Side-chain changes in a minibinder against a DUF951 protein

The target was a small DUF951 domain-containing protein from Eubacteriales. Its site combined a loop carrying lysine, histidine and proline with a largely hydrophobic surface formed by strands and a helix.

The target sequence: MQLNVGDIITMKKKHPCGSSDWEVLRVGQDLRIKCLGCAHQLMIARRNIEKSIKKVSKDIPGKS

The starting binder, 82 residues long: SNLSESERKEITEYYIRIFFREMIDFMKKNGLSTKLKKAKYSAKEKNIILTKIYLLWFKYFDKIDADRFNKVIREEFPNVIQ

The two are predicted to dock like this:
Amino acid sequence: MQLNVGDIITMKKKHPCGSSDWEVLRVGQDLRIKCLGCAHQLMIARRNIEKSIKKVSKDIPGKS
Amino acid sequence: SNLSESERKEITEYYIRIFFREMIDFMKKNGLSTKLKKAKYSAKEKNIILTKIYLLWFKYFDKIDADRFNKVIREEFPNVIQ
């Protein structure tokens, strides 16, 4: 599964803050992700969240 | 799924206990108060605790009923989770 900076990950289950949405801030060996509900950021290995992902929403290509 | 509702509930309670054991061990190792509900945590301490809570949540994600797990976490960490 390809993940890019700016993608929104929607998880299959809500975490304790009640949100299921995370923004990808950095991609490397680990991911830095930010909860859109509580703004908390964490580093986590890609393999540790791949089974939790319901969908990935990509940025729309183009200029605004 | 091939598990009954009762079996799923039992498994969830089992992993809740494992989660709290790991959280308490982590907090002791890092010099954080284990008084939980009765503790007052600084902003830096809240960040450390919440990061670990979420890492363990993702670790046990597949094993548990999320509604039950989240309820217990919010009840036991009211001074960390908003």
């Amino acid at each position: 599964m390809q993940l890019n900076v700016g993608d929104i990950i929607t998880m299959k289950k809500k975490h304790p803050c009640g949100s299921s949405d995370w923004e990808v801030l950095r991609v490397g060996q680990d991911l830095r992700i930010k909860c859109l509900g509580c703004a908390h950021q964490l580093m986590i290995a890609r393999r540790n969240i791949e089974k939790s992902i319901k969908k990935v929403s990509k940025d729309i290509p183009g200029k605004s | 799924s091939n598990l009954s509702e009762s079996e799923r509930k039992e498994i969830t309670e089992y992993y809740i206990r494992i989660f709290f054991r790991e959280m308490i061990d982590f907090m002791k190792k890092n010099g954080l108060s284990t008084k939980l509900k009765k503790a007052k945590y600084s902003a830096k301490e809240k960040n450390i605790i919440l990061t670990k809570i979420y890492l363990l949540w993702f670790k046990y994600f597949d094993k548990i009923d999320a509604d039950r797990f989240n309820k217990v976490i919010r009840e036991e960490f009211p001074n960390v989770i908003q």

The binder laid its second helix across the site, while its third helix met the target loop from K13 to P16. Every structure and every effect on binding was computed, and none was measured. Each mutant was made from the best design so far, the incumbent, and compared with it, and a change was carried forward only if it ranked higher.

1. L50S put a small polar serine in place of a second-helix leucine that rested against the target's H40. The mutant ranked far lower than the starting design. It could not be placed reliably on the target, so its contacts were unknown, though the loss of a hydrophobic cover for the histidine ring was a plausible cause.

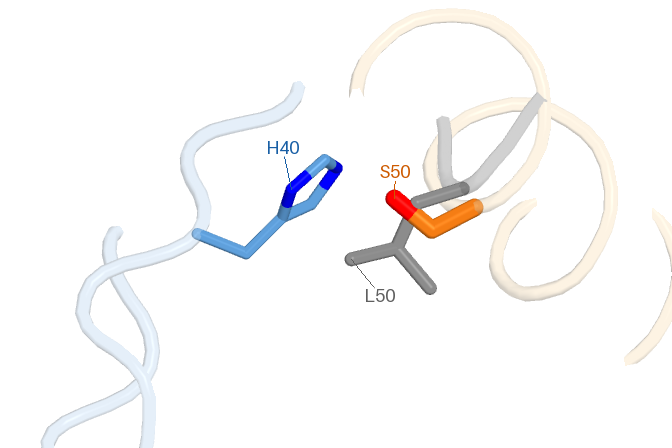
L50S beside the target's H40, with the old side chain in gray, the new one in orange and the target in blue. In every panel, a dashed line is a polar contact in that particular model; the discussion ignores those that don't recur across predictions.

2. F58Y added a hydroxyl to a second-helix phenylalanine that lay among the target's M11, W22, I44, I49 and S52. This mutant scored above the starting design and became the incumbent. The tyrosine still touched M11, I44, I49 and S52, and now formed a hydrogen bond with W22. Some neighbouring contacts shifted too, but the likely gain came from adding a polar partner while keeping a ring suited to the hydrophobic pocket.

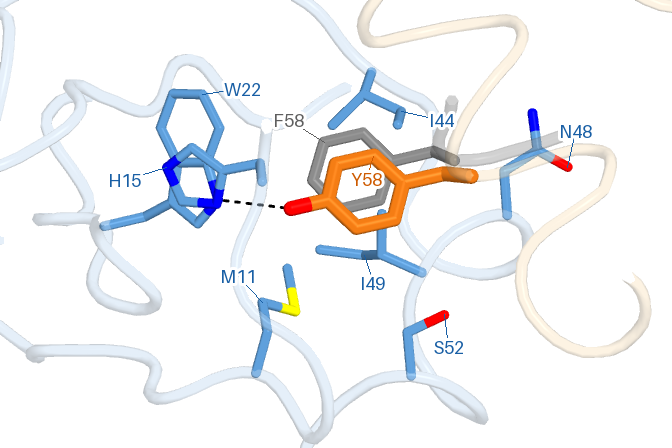
F58Y among the target's M11, W22, I44, I49 and S52.

3. L55F enlarged a second-helix leucine that touched the target's I44. It fell far below the incumbent. The phenylalanine also touched I44, so the contacts offered no explanation; perhaps a rigid ring fitted the space less well than leucine.

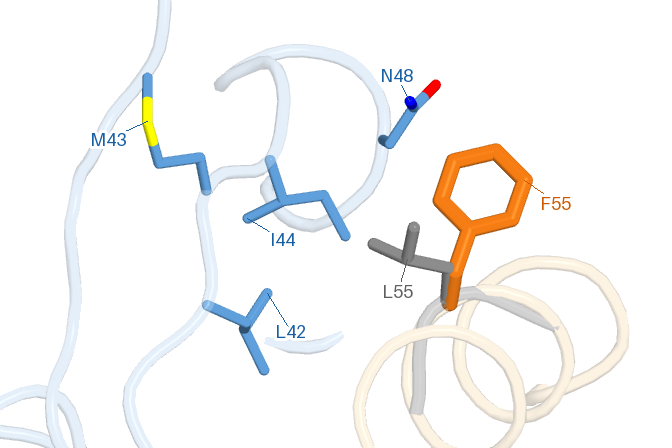
L55F with the target's L42, M43, I44 and N48.

4. F20M replaced a phenylalanine in the first helix, where it had no lasting contact with the target. The mutant ranked lower. Methionine made no lasting contact either, which suggested an indirect effect through the binder's own fold.

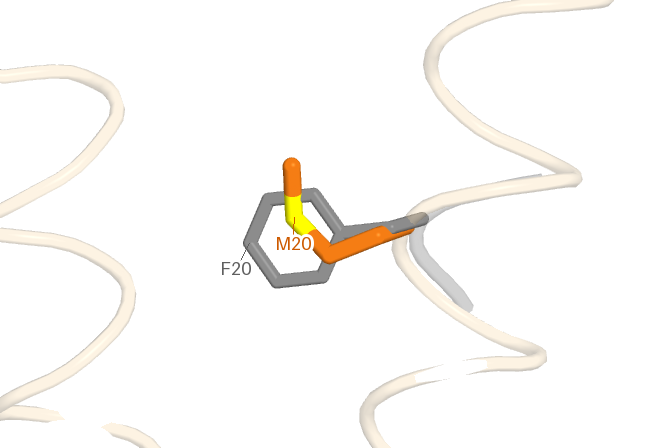
F20M, with no target residue near enough to draw.

5. F61A removed a second-helix ring that lay against the target's K12, K13 and S52, at a position that also had a backbone hydrogen bond to K13. The result scored far below the incumbent. Alanine kept the bond but none of the packing, and the binder's N70 lost contacts with the target's H15 and P16. A methyl group was probably too small to support this edge of the interface.

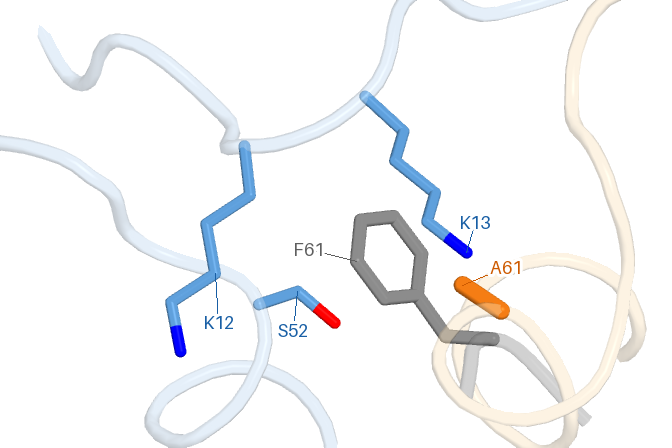
F61A beside the target's K12, K13 and S52.

6. F61I exchanged the same ring, with its contacts to the target's K12, K13 and S52, for a branched aliphatic side chain. It ranked higher, and the incumbent now carried both F58Y and F61I. Isoleucine kept the backbone bond and the packing against K13, while the binder's W57 gained contacts with the target's K14, H15 and P16. Although other contacts were lost, a compact hydrophobic group may have covered the lysine's carbon chain while letting the helix settle against the loop.

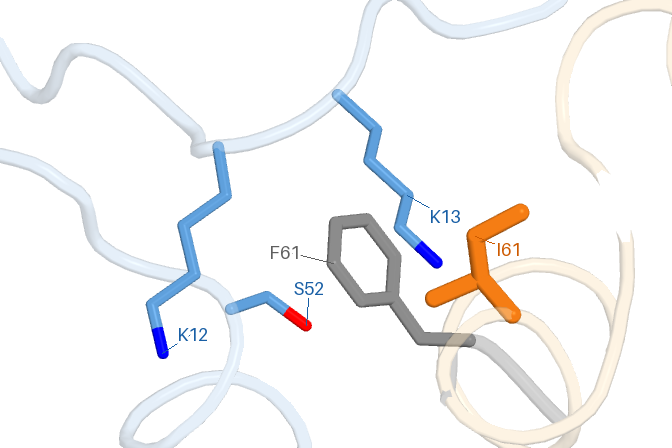
F61I beside the target's K12, K13 and S52.

7. I73V shortened a third-helix isoleucine that leaned on the target's P16. This one scored below the incumbent. Valine still reached the proline, but with one carbon fewer it presumably covered the ring less fully.

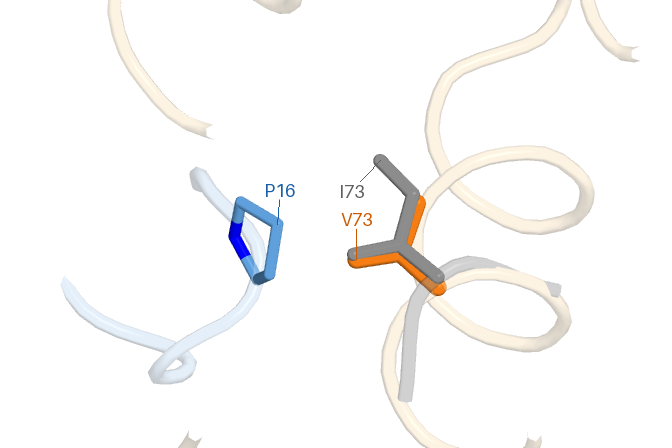
I73V next to the target's P16.

8. T51D introduced a negative charge at a second-helix threonine that held the target's H40 through both backbone and side-chain hydrogen bonds. The change ranked lower. Aspartate kept only the backbone bond, and contacts gained elsewhere apparently did not make up for the threonine hydroxyl.

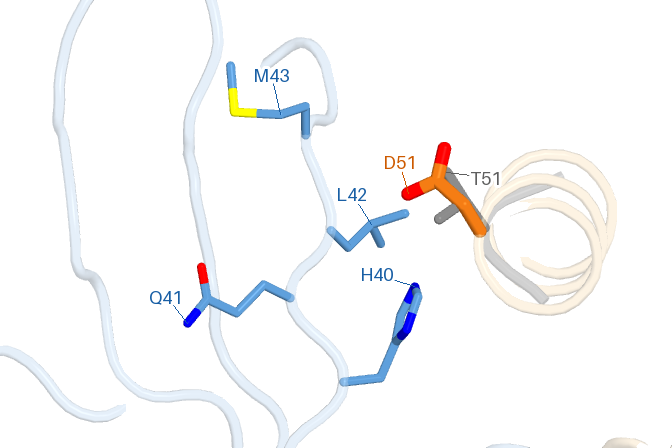
T51D alongside the target's H40, Q41, L42 and M43.

9. I81A trimmed an isoleucine in the binder's terminal loop, another neighbour of the target's P16. The mutant came in far below the incumbent. Alanine had no consistent contact with the target, the binder's W57 lost its hold on the target's K14 and P16, and the binder's N70 lost its bond to the K14 backbone. The isoleucine may therefore have helped seat a whole group of residues around the loop.

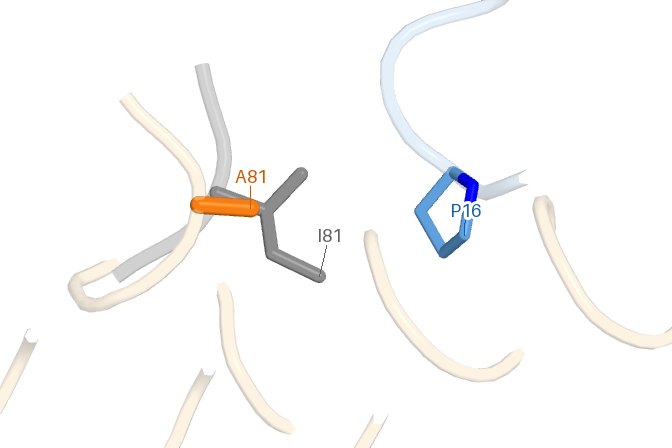
I81A next to the target's P16.

10. Y58P substituted proline for the tyrosine that touched the target's M11, I44, I49 and S52 and hydrogen-bonded to W22. It ranked far lower, and no dependable arrangement of the complex emerged. Proline lacks both the aromatic ring and the backbone NH that a helix uses, so it probably emptied the pocket and distorted the second helix.

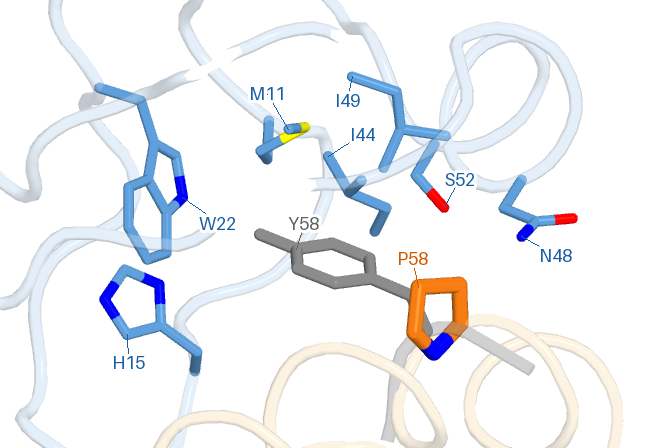
Y58P laid onto the incumbent's pose, among the target's M11, W22, I44, I49 and S52.

11. R74W placed tryptophan at a third-helix arginine that hydrogen-bonded to the backbone of the target's P16. The mutant scored far below the incumbent. Tryptophan kept a bond to that backbone and even added packing against the proline, so the contacts did not account for the drop. Arginine's charge or flexibility may have mattered.

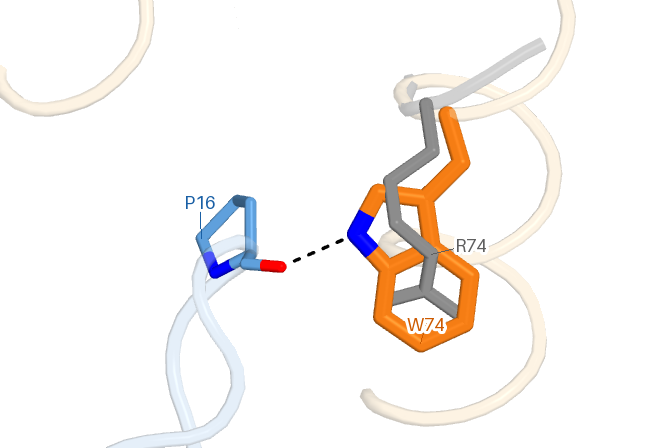
R74W beside the target's P16.

12. L50I swapped the leucine against the target's H40 for its isomer. The ranking was far lower. Isoleucine still touched H40, but contacts shifted farther along the helix: the binder's W57 lost the target's K14 and P16, and the binder's Y58 lost the target's I49. Taken with the serine mutant, this suggested that the position needed leucine's shape as well as its hydrophobicity.

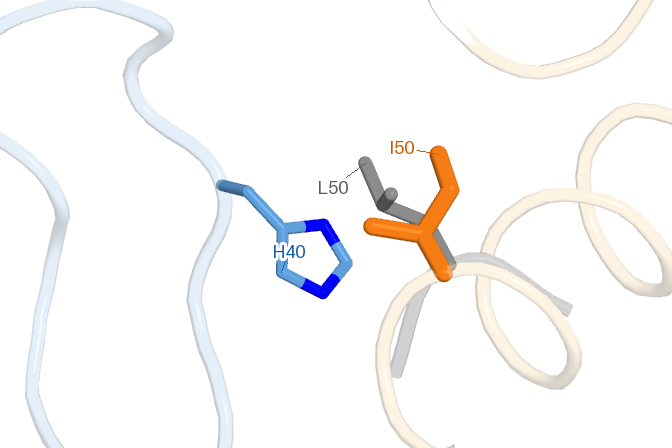
L50I beside the target's H40.

13. Y54F took the hydroxyl from a second-helix tyrosine surrounded by the target's H15, P16, W22, H40 and L42. This mutant ranked far below the incumbent. Phenylalanine lost the contact with P16 and kept the rest. The tyrosine had shown no hydrogen bond to the target, so its hydroxyl may have served to extend the ring's reach toward the proline.

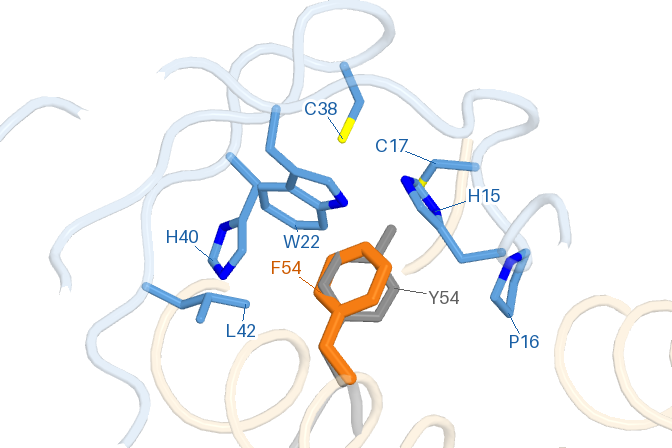
Y54F among the target's H15, P16, W22, H40 and L42.

14. A66V added bulk to a third-helix alanine that sat against the target's K13. It scored far below the incumbent. Valine still touched K13, leaving the drop unexplained by contacts, though a branched side chain could have crowded a close approach or suited the helix less well.

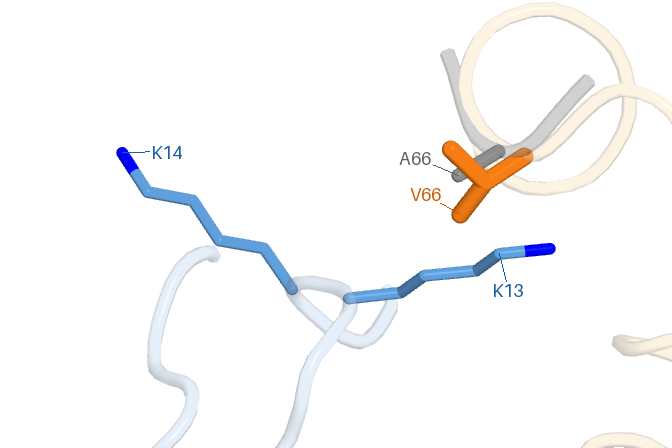
A66V near the target's K13 and K14.

15. Y58H put a smaller, more polar ring where tyrosine met the target's M11, I44, I49 and S52 and bonded to W22. The mutant ranked far lower. Histidine retained only M11 and I44, and the binder's R74 lost its bond to the target's P16. The ring was probably too short to fill the pocket or reach W22.

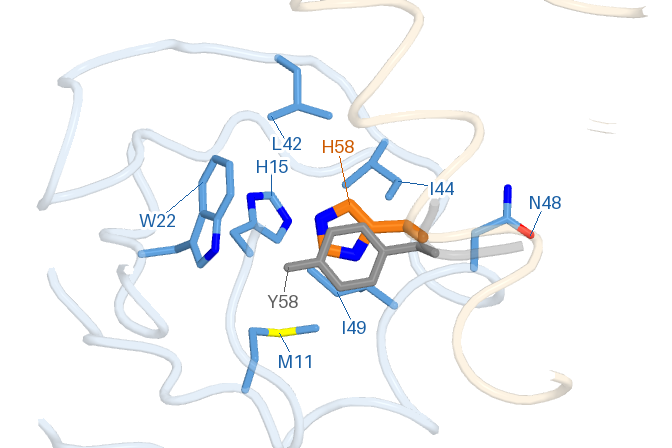
Y58H among the target's M11, W22, I44 and I49.

16. Y58W put a larger ring in place of that same tyrosine, with its pocket contacts and its bond to the target's W22. It landed far below the incumbent. Tryptophan touched the target's M11, W22, I33, I44 and I49, but gave up the hydrogen bond and the S52 contact, while the binder's Y54 parted from W22. The extra bulk seemed to disturb its neighbours without replacing the hydroxyl.

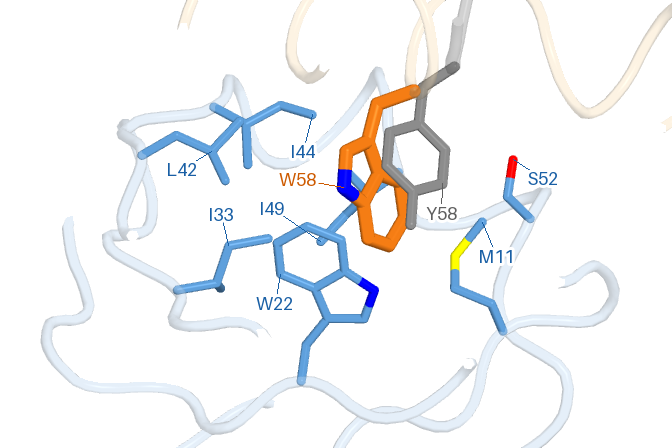
Y58W among the target's M11, W22, I33, I44, I49 and S52.

17. A66I installed isoleucine at the alanine facing the target's K13. The mutant ranked far lower and had no trustworthy placement on the target. As with valine, a likely reading was that there was little room for a branched side chain.

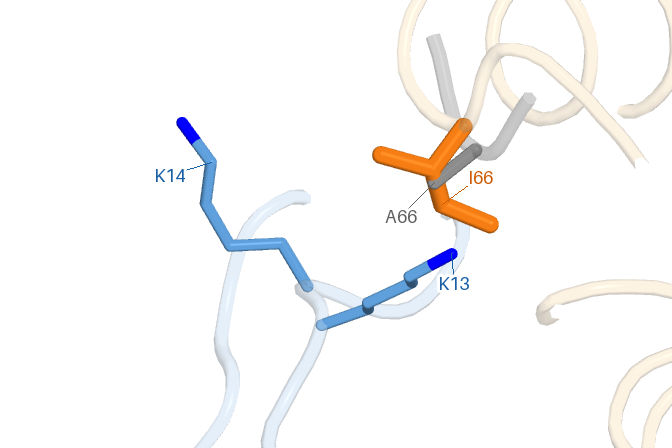
A66I near the target's K13 and K14.

The best design overall was mutant 6, carrying F58Y and F61I. It ranked far higher than the start, and its confidently predicted interface also included a salt bridge from the binder's D62 to the target's K51.

Its sequence: SNLSESERKEITEYYIRIFFREMIDFMKKNGLSTKLKKAKYSAKEKNIILTKIYLLWYKYIDKIDADRFNKVIREEFPNVIQ

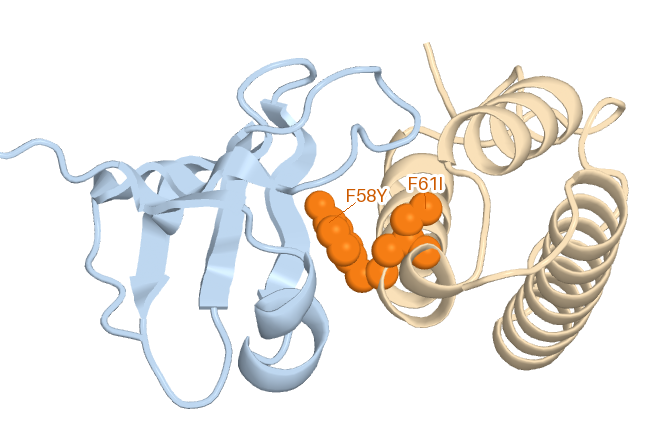
The final complex, with the target in pale blue, the binder in pale orange and the side chains changed by F58Y and F61I as orange spheres.

For this target, the predictions favored a second helix anchored by tyrosines. At binder position 58, tyrosine filled the hydrophobic pocket and bonded to the target's W22, outranking phenylalanine, histidine, tryptophan and proline. At 54, it reached the target's P16 where phenylalanine did not. Around these, the preferred residues were leucine at 50 and threonine at 51 for the target's H40, leucine at 55 for its I44, and a medium-sized hydrophobic isoleucine at 61 for its K13.

Along the target loop, the predictions favored a small alanine at binder position 66, full-length isoleucines at 73 and 81, and arginine over tryptophan at 74. The binder's W57 and N70 also held this loop but were never varied, and away from the interface its F20 was preferred to methionine. For predicted binding, the changes to avoid were thinning the packing around the target's P16, removing the hydroxyls at binder positions 51, 54 and 58, and adding bulk at 55, 58 or 66.